# Tuning an antibody against an anti-sigma factor antagonist

The target, an anti-sigma factor antagonist from Chlorobiales: MNSRQHHAKHFSSYVLFATQNDEDFISLTLNTQVSSSRAVIEVSGELWGGEQSQPLYNEVTRLLEAGQKEVVLNISNVFFANSSGVGLLIRLHVKAEKLGAKLIIANPTPNLKKVFETMNLTQVLHIESAAA

The starting antibody Fv: VH: QVQLVQSGAEVKKPGASVKVSCKASGYTFTDYVMHWVRQAPGQGLEWMGWINPNNGDTNYAQKFQGRVTMTRDTSISTAYMELSRLRSDDTAVYYCARNGFPSRYTPLVTAGYWGQGTLVTVSS VL: DIQMTQSPSSLSASVGDRVTITCRASQSVLSFLNWYQQKPGKAPKLLIYAVEFLESGVPSRFSGSGSGTDFTLTISSLQPEDFATYYCQQNLGGTATFGQGTKVEIK

Here is the predicted structure of the unmutated complex.
């Protein structure tokens, strides 16, 4: 973001250490667009569950409790999910089903698609690929 | 309001069969999978299987495969569970339970509404 | 088959106590985990689905947590109507297995 800041030498050293997989830099970014028929959340980064993924939990929960009947998670830019992150998707899926709504998990990367297949989730979760 | 009313208690001899009925009301019968769960006296809960009343598909727990048959009659909103070749350790209360949310391809087993239970006693 | 083991098998507690019941699966069930309450002579009642979500009408003193193989049901302040047997239940893969139950009794 601010790559040319006046303390760039200190931040250069910090940036070098930050590229060593410090948990403080595992980001999750959401962009929500709501229409009359559905909400689409563009999800970017990684899903680690717990506090790291709380923003996704909160945003999906907010939409479902506001009465949204279709919530789409576009995960085309999600490149990693651990078991806790997958567990979060499962919890949100079941919550949607309980409320008479549908959580659609769209455009998983090949790696995430393999994770879902390995966990036998392709018959449970609503997984779609627009680029099929 | 959802109600599940089961047939009355039964006393059977070993080797016989029993068929328990579960009449549903207060919802669209074909929209929700029906589970059967049993509980031997003083023991825990044991899931036996489910039936999808829309198409008649079933999934039985491995322990009961070959002895249990689950059926339904959609015209009277009634599910049935038949257990054959009864043994004394089949003595239990048998419950029907409706899934907590609508049926899908493979349901997430969540027993949201329960019948009153049917005692089946198997004694020589 | 996935085995579900609860701890403890029974406990004695007083009104107002915080009660914790654990449930362990023999292999990961991810977040496919429910909790039920059963009072003597009654059918079970669903309390919690998908690890943490309260069924309609269930008081907020009940909570659930965990993932994978280890799960916890907590009652933050035990009430007289909470003396019952509690069961965990996995629902991975279109089947179900219950834990053996935890009986919560009056001290």
């Amino acid at each position: 973001m601010n790559s040319r800041q006046h303390h760039a030498k200190h931040f250069s050293s910090y940036v070098l250490f930050a590229t060593q997989n410090d948990e403080d830099f595992i980001s999750l970014t959401l962009n929500t667009q709501v229409s009359s028929s559905r909400a689409v959340i563009e999800v970017s980064g990684e899903l680690w569950g717990g506090e790291q993924s709380q923003p996704l939990y909160n945003e999906v929960t907010r939409l479902l409790e506001a009465g949204q009947k279709e919530v789409v998670l576009n995960i085309s830019n999600v490149f990693f999910a651990n078991s806790s992150g997958v567990g979060l998707l499962i919890r949100l899926h079941v919550k949607a089903e309980k409320l008479g709504a549908k959580l659609i998990i769209a455009n998983p990367t090949p790696n995430l698609k393999k994770v879902f297949e390995t966990m036998n989730l392709t018959q449970v979760l609503h997984i779609e690929s627009a680029a099929a | 309001q959802v109600q599940l009313v089961q047939s009355g208690a039964e006393v059977k001899k070993p080797g016989a069969s029993v068929k328990v009925s579960c009449k549903a009301s207060g919802y669209t019968f074909t929209d929700y999978v029906m589970h059967w769960v049993r509980q031997a006296p003083g023991q825990g809960l044991e899931w036996m299987g489910w039936i999808n009343p829309n198409n008649g598909d079933t999934n039985y727990a491995q322990k009961f495969q070959g002895r249990v048959t689950m059926t339904r009659d959609t015209s009277i909103s009634t599910a049935y569970m038949e257990l054959s070749r009864l043994r004394s350790d089949d003595t239990a209360v048998y419950y029907c339970a409706r899934n907590g949310f609508p049926s899908r391809y493979t349901p997430l087993v969540t027993a949201g509404y329960w019948g009153q239970g049917t005692l089946v006693t198997v004694s020589s | 088959d996935i085995q579900m083991t609860q701890s403890p098998s029974s406990l004695s507690a007083s009104v107002g106590d915080r009660v914790t019941i654990t449930c362990r699966a023999s292999q990961s069930v991810l977040s496919f985990l429910n909790w039920y309450q059963q009072k003597p002579g009654k059918a079970p009642k669903l309390l919690i689905y998908a690890v943490e979500f309260l069924e309609s009408g269930v008081p907020s003193r009940f909570s659930g947590s965990g993932s994978g193989t280890d799960f916890t049901l907590t009652i933050s302040s035990l009430q007289p109507e909470d003396f019952a047997t509690y069961y965990c239940q996995q629902n991975l893969g279109g089947t179900a297995t219950f834990g053996q139950g935890t009986k919560v009794e009056i001290k």

The site has two parts. A helical face carries the hydrophobic I90 and V94 among Y57, R91, H93, E97 and K98, and a neighbouring stretch, mostly loop, runs from M119 to H126. Antibody residues are marked HC or LC for the heavy or light chain, and unmarked residues belong to the target. Numbering is sequential along each chain.

At the start, the light chain makes most of the contacts, with CDR-L1 around I90 and CDR-L2 around R91 and V94, while CDR-H3 reaches V94, E97 and K98. Each mutant is built on the best design so far, called the template. All structures and effects come from a computer model's assessment of the interface, not from measurement.

## CDR-L1, CDR-L2 and the base of CDR-H3

The first mutant combines HC F101V with LC L30A/V51T. HC F101 lies against V94, E97 and K98, LC L30 sits on I90, M119 and L121, and LC V51 touches R91. Relative to the template, these mutations make the antibody a much poorer predicted binder. No reliable pose emerges. Trimming two large hydrophobic side chains plausibly costs buried surface, though the three effects cannot be separated.

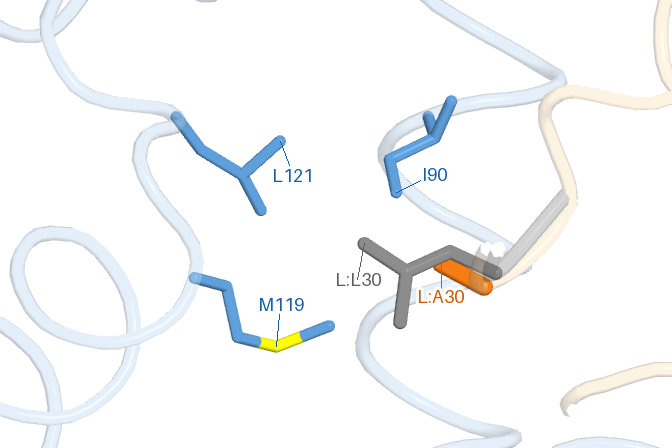
LC L30A beside I90, M119 and L121, with the old side chain in gray, the new one in orange and target residues in blue. The close-ups each come from a single predicted structure, whose polar contacts are dashed; the text counts only contacts that most of the models share.

Next is HC G100L, at a CDR-H3 glycine that only grazes K98. Predicted call: greatly reduces binding. The antibody cannot be placed with confidence, so contacts offer no explanation. Perhaps the loop, with its present sequence and surroundings, cannot accommodate a side chain here.

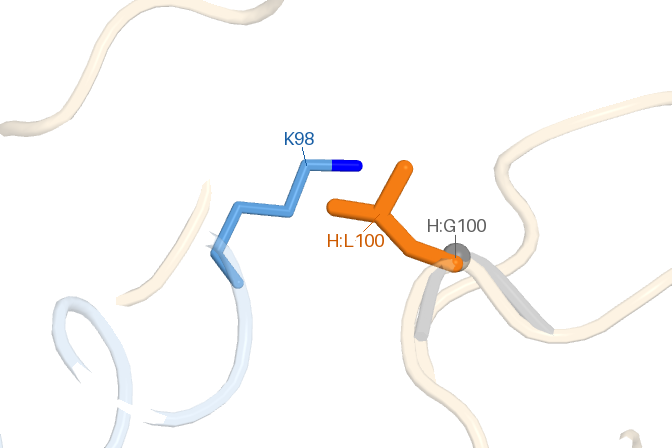
HC G100L near K98, with the mutant laid onto the earlier design's pose.

LC L30M/V51K changes the leucine on I90, M119 and L121 and the valine against R91. The pair is predicted to impair binding severely, and the starting design remains the template. The pose is again uncertain. Lysine may be repelled by R91, and methionine may fit the hydrophobic patch less well than leucine.

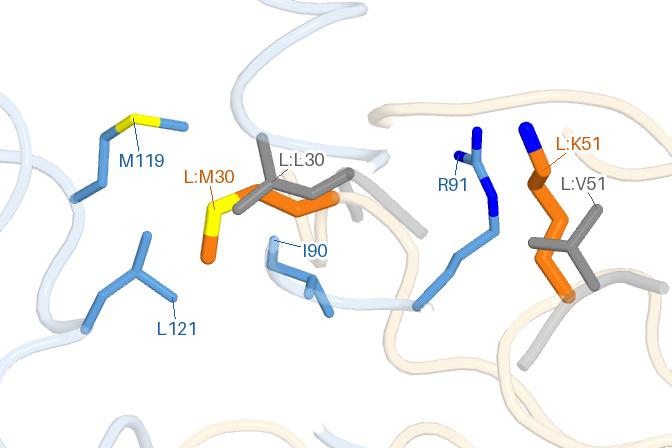
LC L30M/V51K with I90, R91, M119 and L121.

## CDR-H3 and its light-chain neighbours

HC P107G replaces a CDR-H3 proline that has no consistent contact with the target. It makes the antibody a better predicted binder and joins the template. The glycine has no consistent contact either, but the interface shifts. LC F53 gains V94, HC F101 and LC Y49 leave K98, and HC R104 loses its salt bridge to E97. These changes do not readily explain the gain, which may come from freeing the backbone from proline's ring.

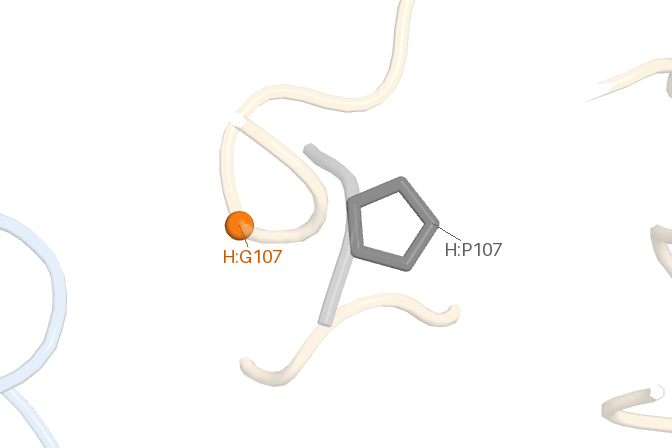
HC P107G, with the old binder laid onto the new pose and no target residue near enough to draw.

HC G100L now appears with LC F32L. HC G100 makes no stable contact, while LC F32 covers I90, L121 and V124. Predicted call: enhances binding, and both mutations are kept. HC L100 also makes no stable contact, and LC L32 retains only I90. HC Y105 gains packing against H93 and a hydrogen bond to H126, and HC G107 forms a backbone-to-backbone hydrogen bond with Q123, although LC S67 loses its bond to S84.

The smaller LC residue may let CDR-H3 approach the target loop. HC G100L fared badly in the starting design, so its effect seems to depend on context.

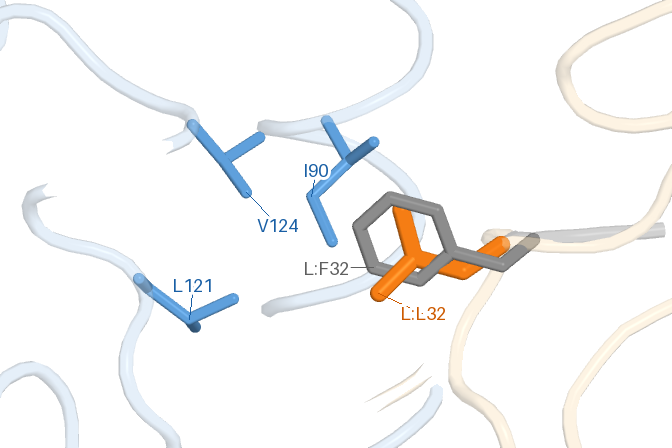
LC F32L with I90, L121 and V124.

HC Y105F/A111L comes with LC S31A. HC Y105 contacts H93, E97 and H126, hydrogen bonding to the latter two, and HC A111 has no regular partner. LC S31 sits against G87, I90 and R91 and bonds to the G87 backbone. The combination is predicted to improve binding, and all three mutations enter the template.

HC F105 and LC A31 lose those hydrogen bonds but keep the packing, and HC F105 adds V124. HC L111 has no regular partner either. A hydroxyl must shed water to be buried, so these two may have cost more than their bonds repaid, but no single mutation can take the credit.

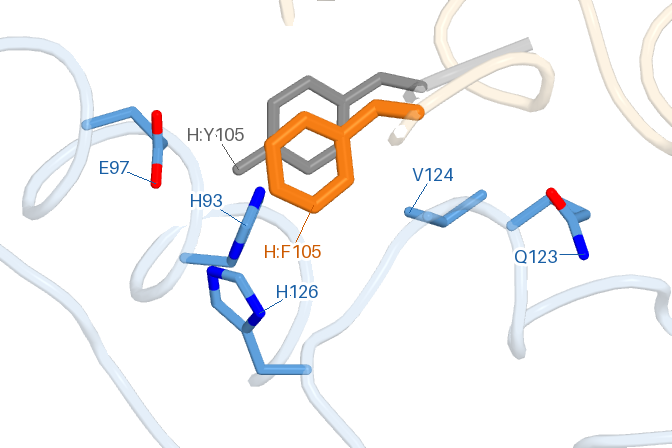
HC Y105F among H93, E97, Q123, V124 and H126.

## CDR-L3 and the target loop

Another mutant joins HC F101I to LC L32Y/G93S. HC F101 now rests on V94, LC L32 touches I90, and LC G93, in CDR-L3, brushes M119 and N120. Relative to the template, this is a much poorer predicted binder, and it is dropped. With no trustworthy pose, the cause is unclear. Tyrosine could crowd the area around I90, or isoleucine could cover V94 less well than a ring.

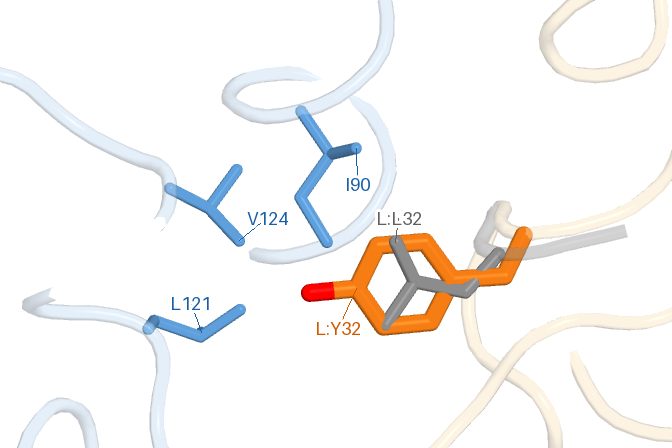
LC L32Y with I90, L121 and V124.

HC G107P with LC G93D replaces two glycines, the first bonded to the Q123 backbone and the second skimming M119 and N120. Predicted call: greatly reduces binding. LC D93 gains packing and a hydrogen bond with N120, but HC P107 loses Q123. HC F105 leaves H93, and HC R104 loses the hydrogen bonds it makes in the template to the backbone of T122 and L125. Proline is rigid and has no amide hydrogen, so it is the likelier culprit in a loop that pairs through its backbone.

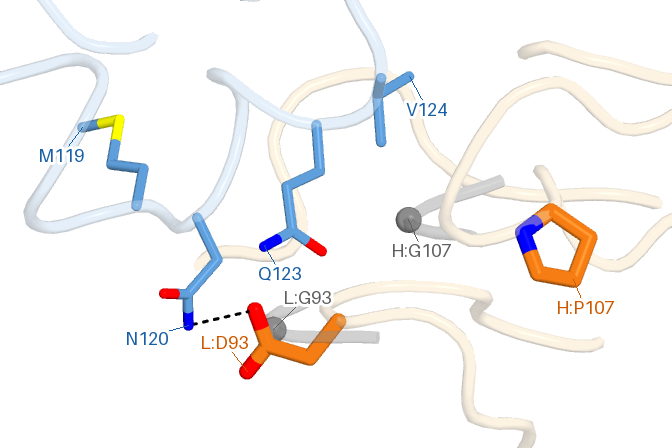
LC G93D and HC G107P with M119, N120, Q123 and V124.

## The surfaces around H93 and G87

HC F105G removes the ring that lies against H93, E97, V124 and H126. It is predicted to impair binding. Glycine keeps only a faint touch on V124, HC F101 comes off V94, and HC R104 loses both bonds to the target backbone. The ring appears to position its neighbours as well as bury surface.

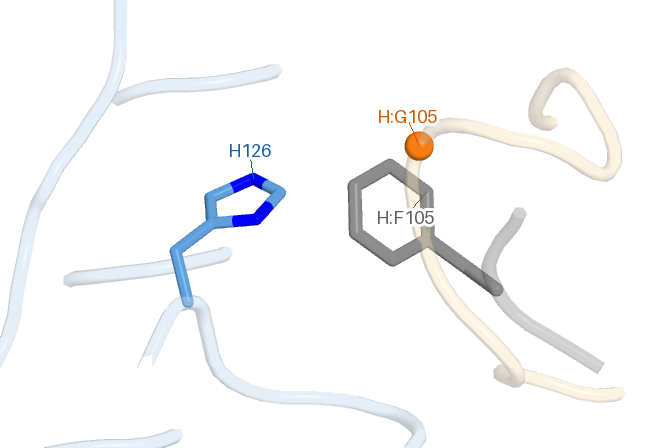
HC F105G near H126, with the old binder laid onto the new pose.

The same HC F105G is then combined with LC A31D/E52D. LC A31 nestles against G87, I90 and R91, while LC E52 hydrogen bonds to Y57 and forms a salt bridge with R91. The set makes the antibody a much poorer predicted binder than the template.

Both aspartates form salt bridges with R91, but LC D31 loses G87 and I90, and the shorter LC D52 loses Y57. HC G105 only grazes Q123, HC R104 releases T122 and L125, and the LC L54 backbone loses a bond to K98. An extra charge pair apparently cannot make up for so much lost fit.

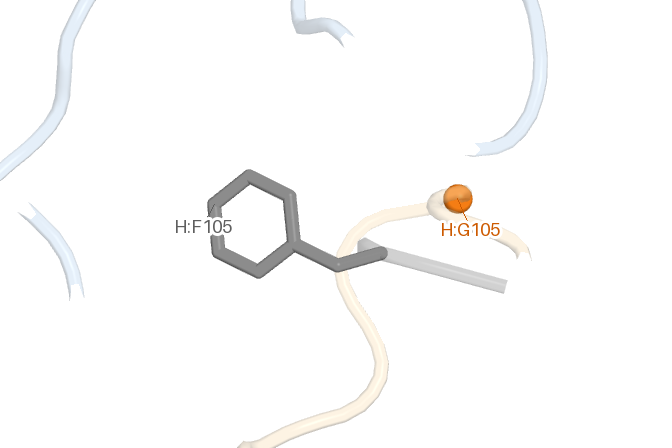
HC F105G, with the old binder laid onto the new pose and no target residue within drawing range.

HC T106H is paired with LC A31L. HC T106 holds Q123 through a backbone-to-backbone hydrogen bond and a second hydrogen bond, and LC A31 touches G87, I90 and R91. Predicted call: reduces binding. The histidine merely rests against Q123, and the leucine keeps only G87. HC R104 loses L125, HC F105 loses V124 and LC E52 loses Y57. Leucine may be too bulky so close to the helix, while histidine may disturb the loop pairing.

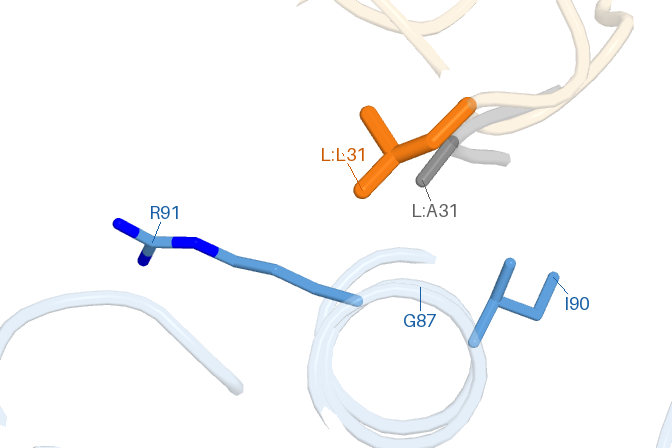
LC A31L against G87, I90 and R91.

HC F101W/F105Y with LC A31K alters the ring on V94, the ring on H93, E97, V124 and H126, and the alanine on G87, I90 and R91. This is expected to impair binding severely, so the template stands. No dependable pose results. Lysine brings bulk and positive charge next to R91, and tryptophan may be oversized, but neither is tested alone.

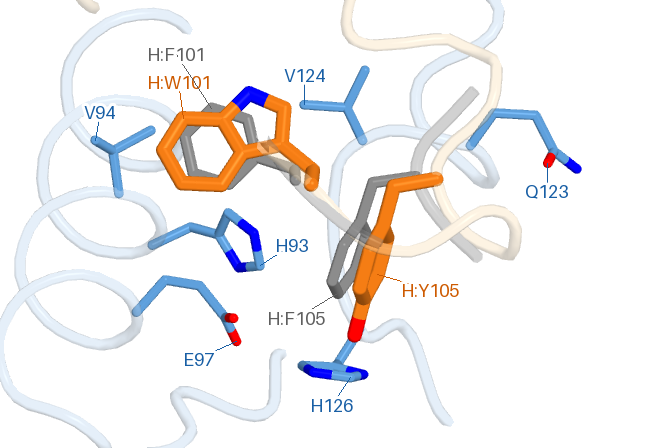
HC F101W/F105Y with H93, V94, E97, Q123, V124 and H126, the mutant laid onto the earlier design's pose.

## CDR-H3 along Q123

HC G107S adds a small side chain to the glycine paired with the Q123 backbone. It makes the antibody a much poorer predicted binder. Serine keeps that bond and adds another to the same backbone, yet HC F101 loses V94 and HC R104 loses T122 and L125. Glycine may allow a loop shape that even serine strains.

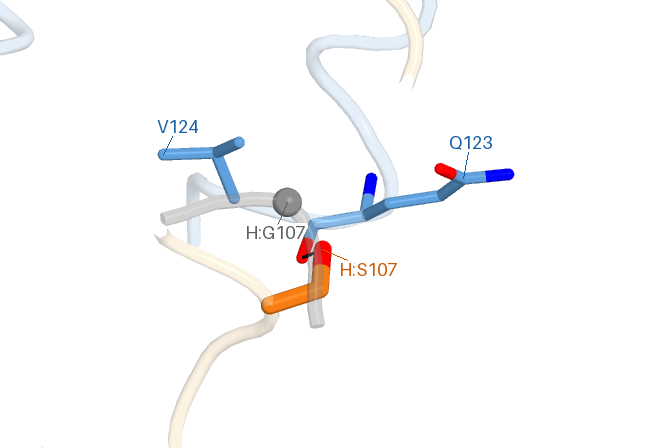
HC G107S beside Q123 and V124, with the old binder laid onto the new pose.

HC F105Y with LC L32F restores two starting residues. In the template, HC F105 touches H93, E97, V124 and H126, and LC L32 touches I90. Predicted call: greatly reduces binding.

HC Y105 hydrogen bonds to E97 and H126 but gives up H93 and V124. LC F32 reclaims L121 and V124, and LC S67 regains S84. Meanwhile, HC R104 loses T122 and L125, and HC T106 loses its backbone pairing with Q123. The larger LC ring may be competing with CDR-H3 for the space around V124.

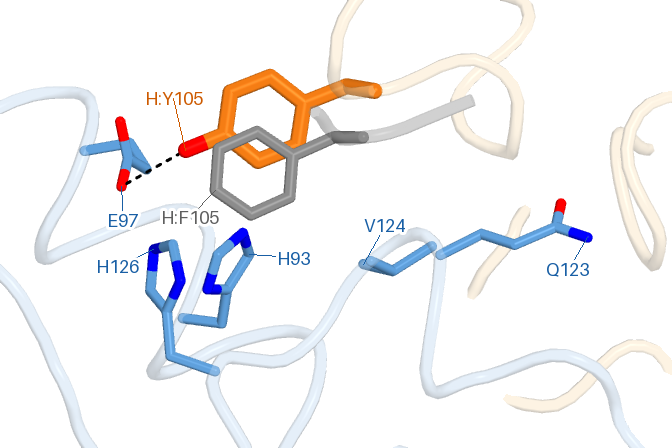
HC F105Y among H93, E97, Q123, V124 and H126.

HC F105Y/G107Y changes that same phenylalanine and the glycine bonded to Q123. The pair is predicted to impair binding severely and is not kept. HC Y105 touches only E97, and HC Y107 leans on Q123 without the backbone bond. HC F101 loses V94, and HC R104 loses T122 and L125. Those last losses match the serine mutant's, suggesting that replacing the glycine is at least partly responsible.

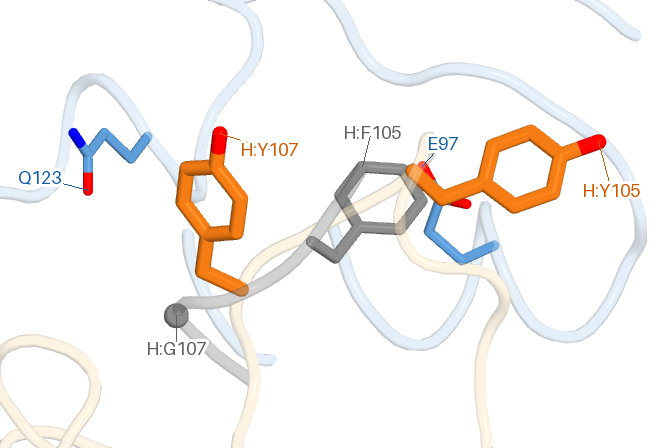
HC F105Y/G107Y with E97 and Q123, the old binder laid onto the new pose.

## What this target wants

The best design carries HC G100L/Y105F/P107G/A111L and LC S31A/F32L. It is predicted to bind far better than the start, and its interface is modelled with confidence.

Its sequence: VH: QVQLVQSGAEVKKPGASVKVSCKASGYTFTDYVMHWVRQAPGQGLEWMGWINPNNGDTNYAQKFQGRVTMTRDTSISTAYMELSRLRSDDTAVYYCARNLFPSRFTGLVTLGYWGQGTLVTVSS VL: DIQMTQSPSSLSASVGDRVTITCRASQSVLALLNWYQQKPGKAPKLLIYAVEFLESGVPSRFSGSGSGTDFTLTISSLQPEDFATYYCQQNLGGTATFGQGTKVEIK

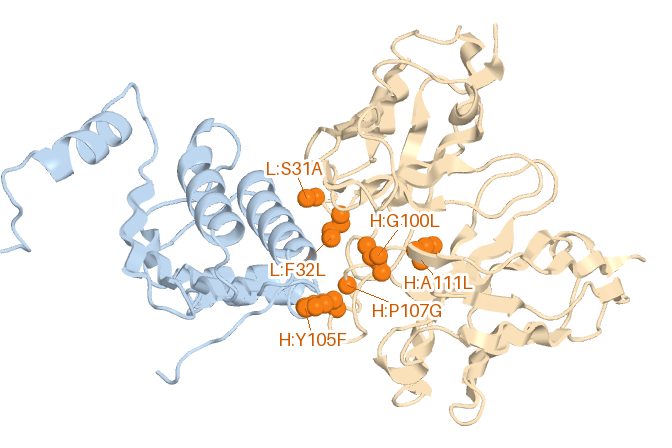
The whole final complex, with the target in pale blue, the binder in pale orange and side chains that differ from the start as orange spheres.

On the helical face, the predictions favor closely fitted hydrophobic side chains. LC L30 spans S83, V86, I90, M119 and L121, a small LC A31 fits against G87, and LC L32 covers I90 while leaving V124 to CDR-H3. HC F101 and LC Y49, A50 and F53 surround V94, and LC E52 is long enough to reach both Y57 and R91. These positions were changed only in combination or not at all, so their individual preferences are tentative.

Along the target loop, the predictions favor hydrogen bonds to the backbone, from HC R104 to T122 and L125 and from HC T106 and G107 to Q123, with HC F105 and L108 against V124. Single mutations give the clearest support for a ring at HC position 105 and glycine at HC position 107. The predictions argue against replacing that glycine, putting bulk or charge at LC position 31, or placing an aromatic ring at LC position 32. They also disfavor gaining one hydrogen bond or salt bridge at the cost of CDR-H3's wider hold on the loop.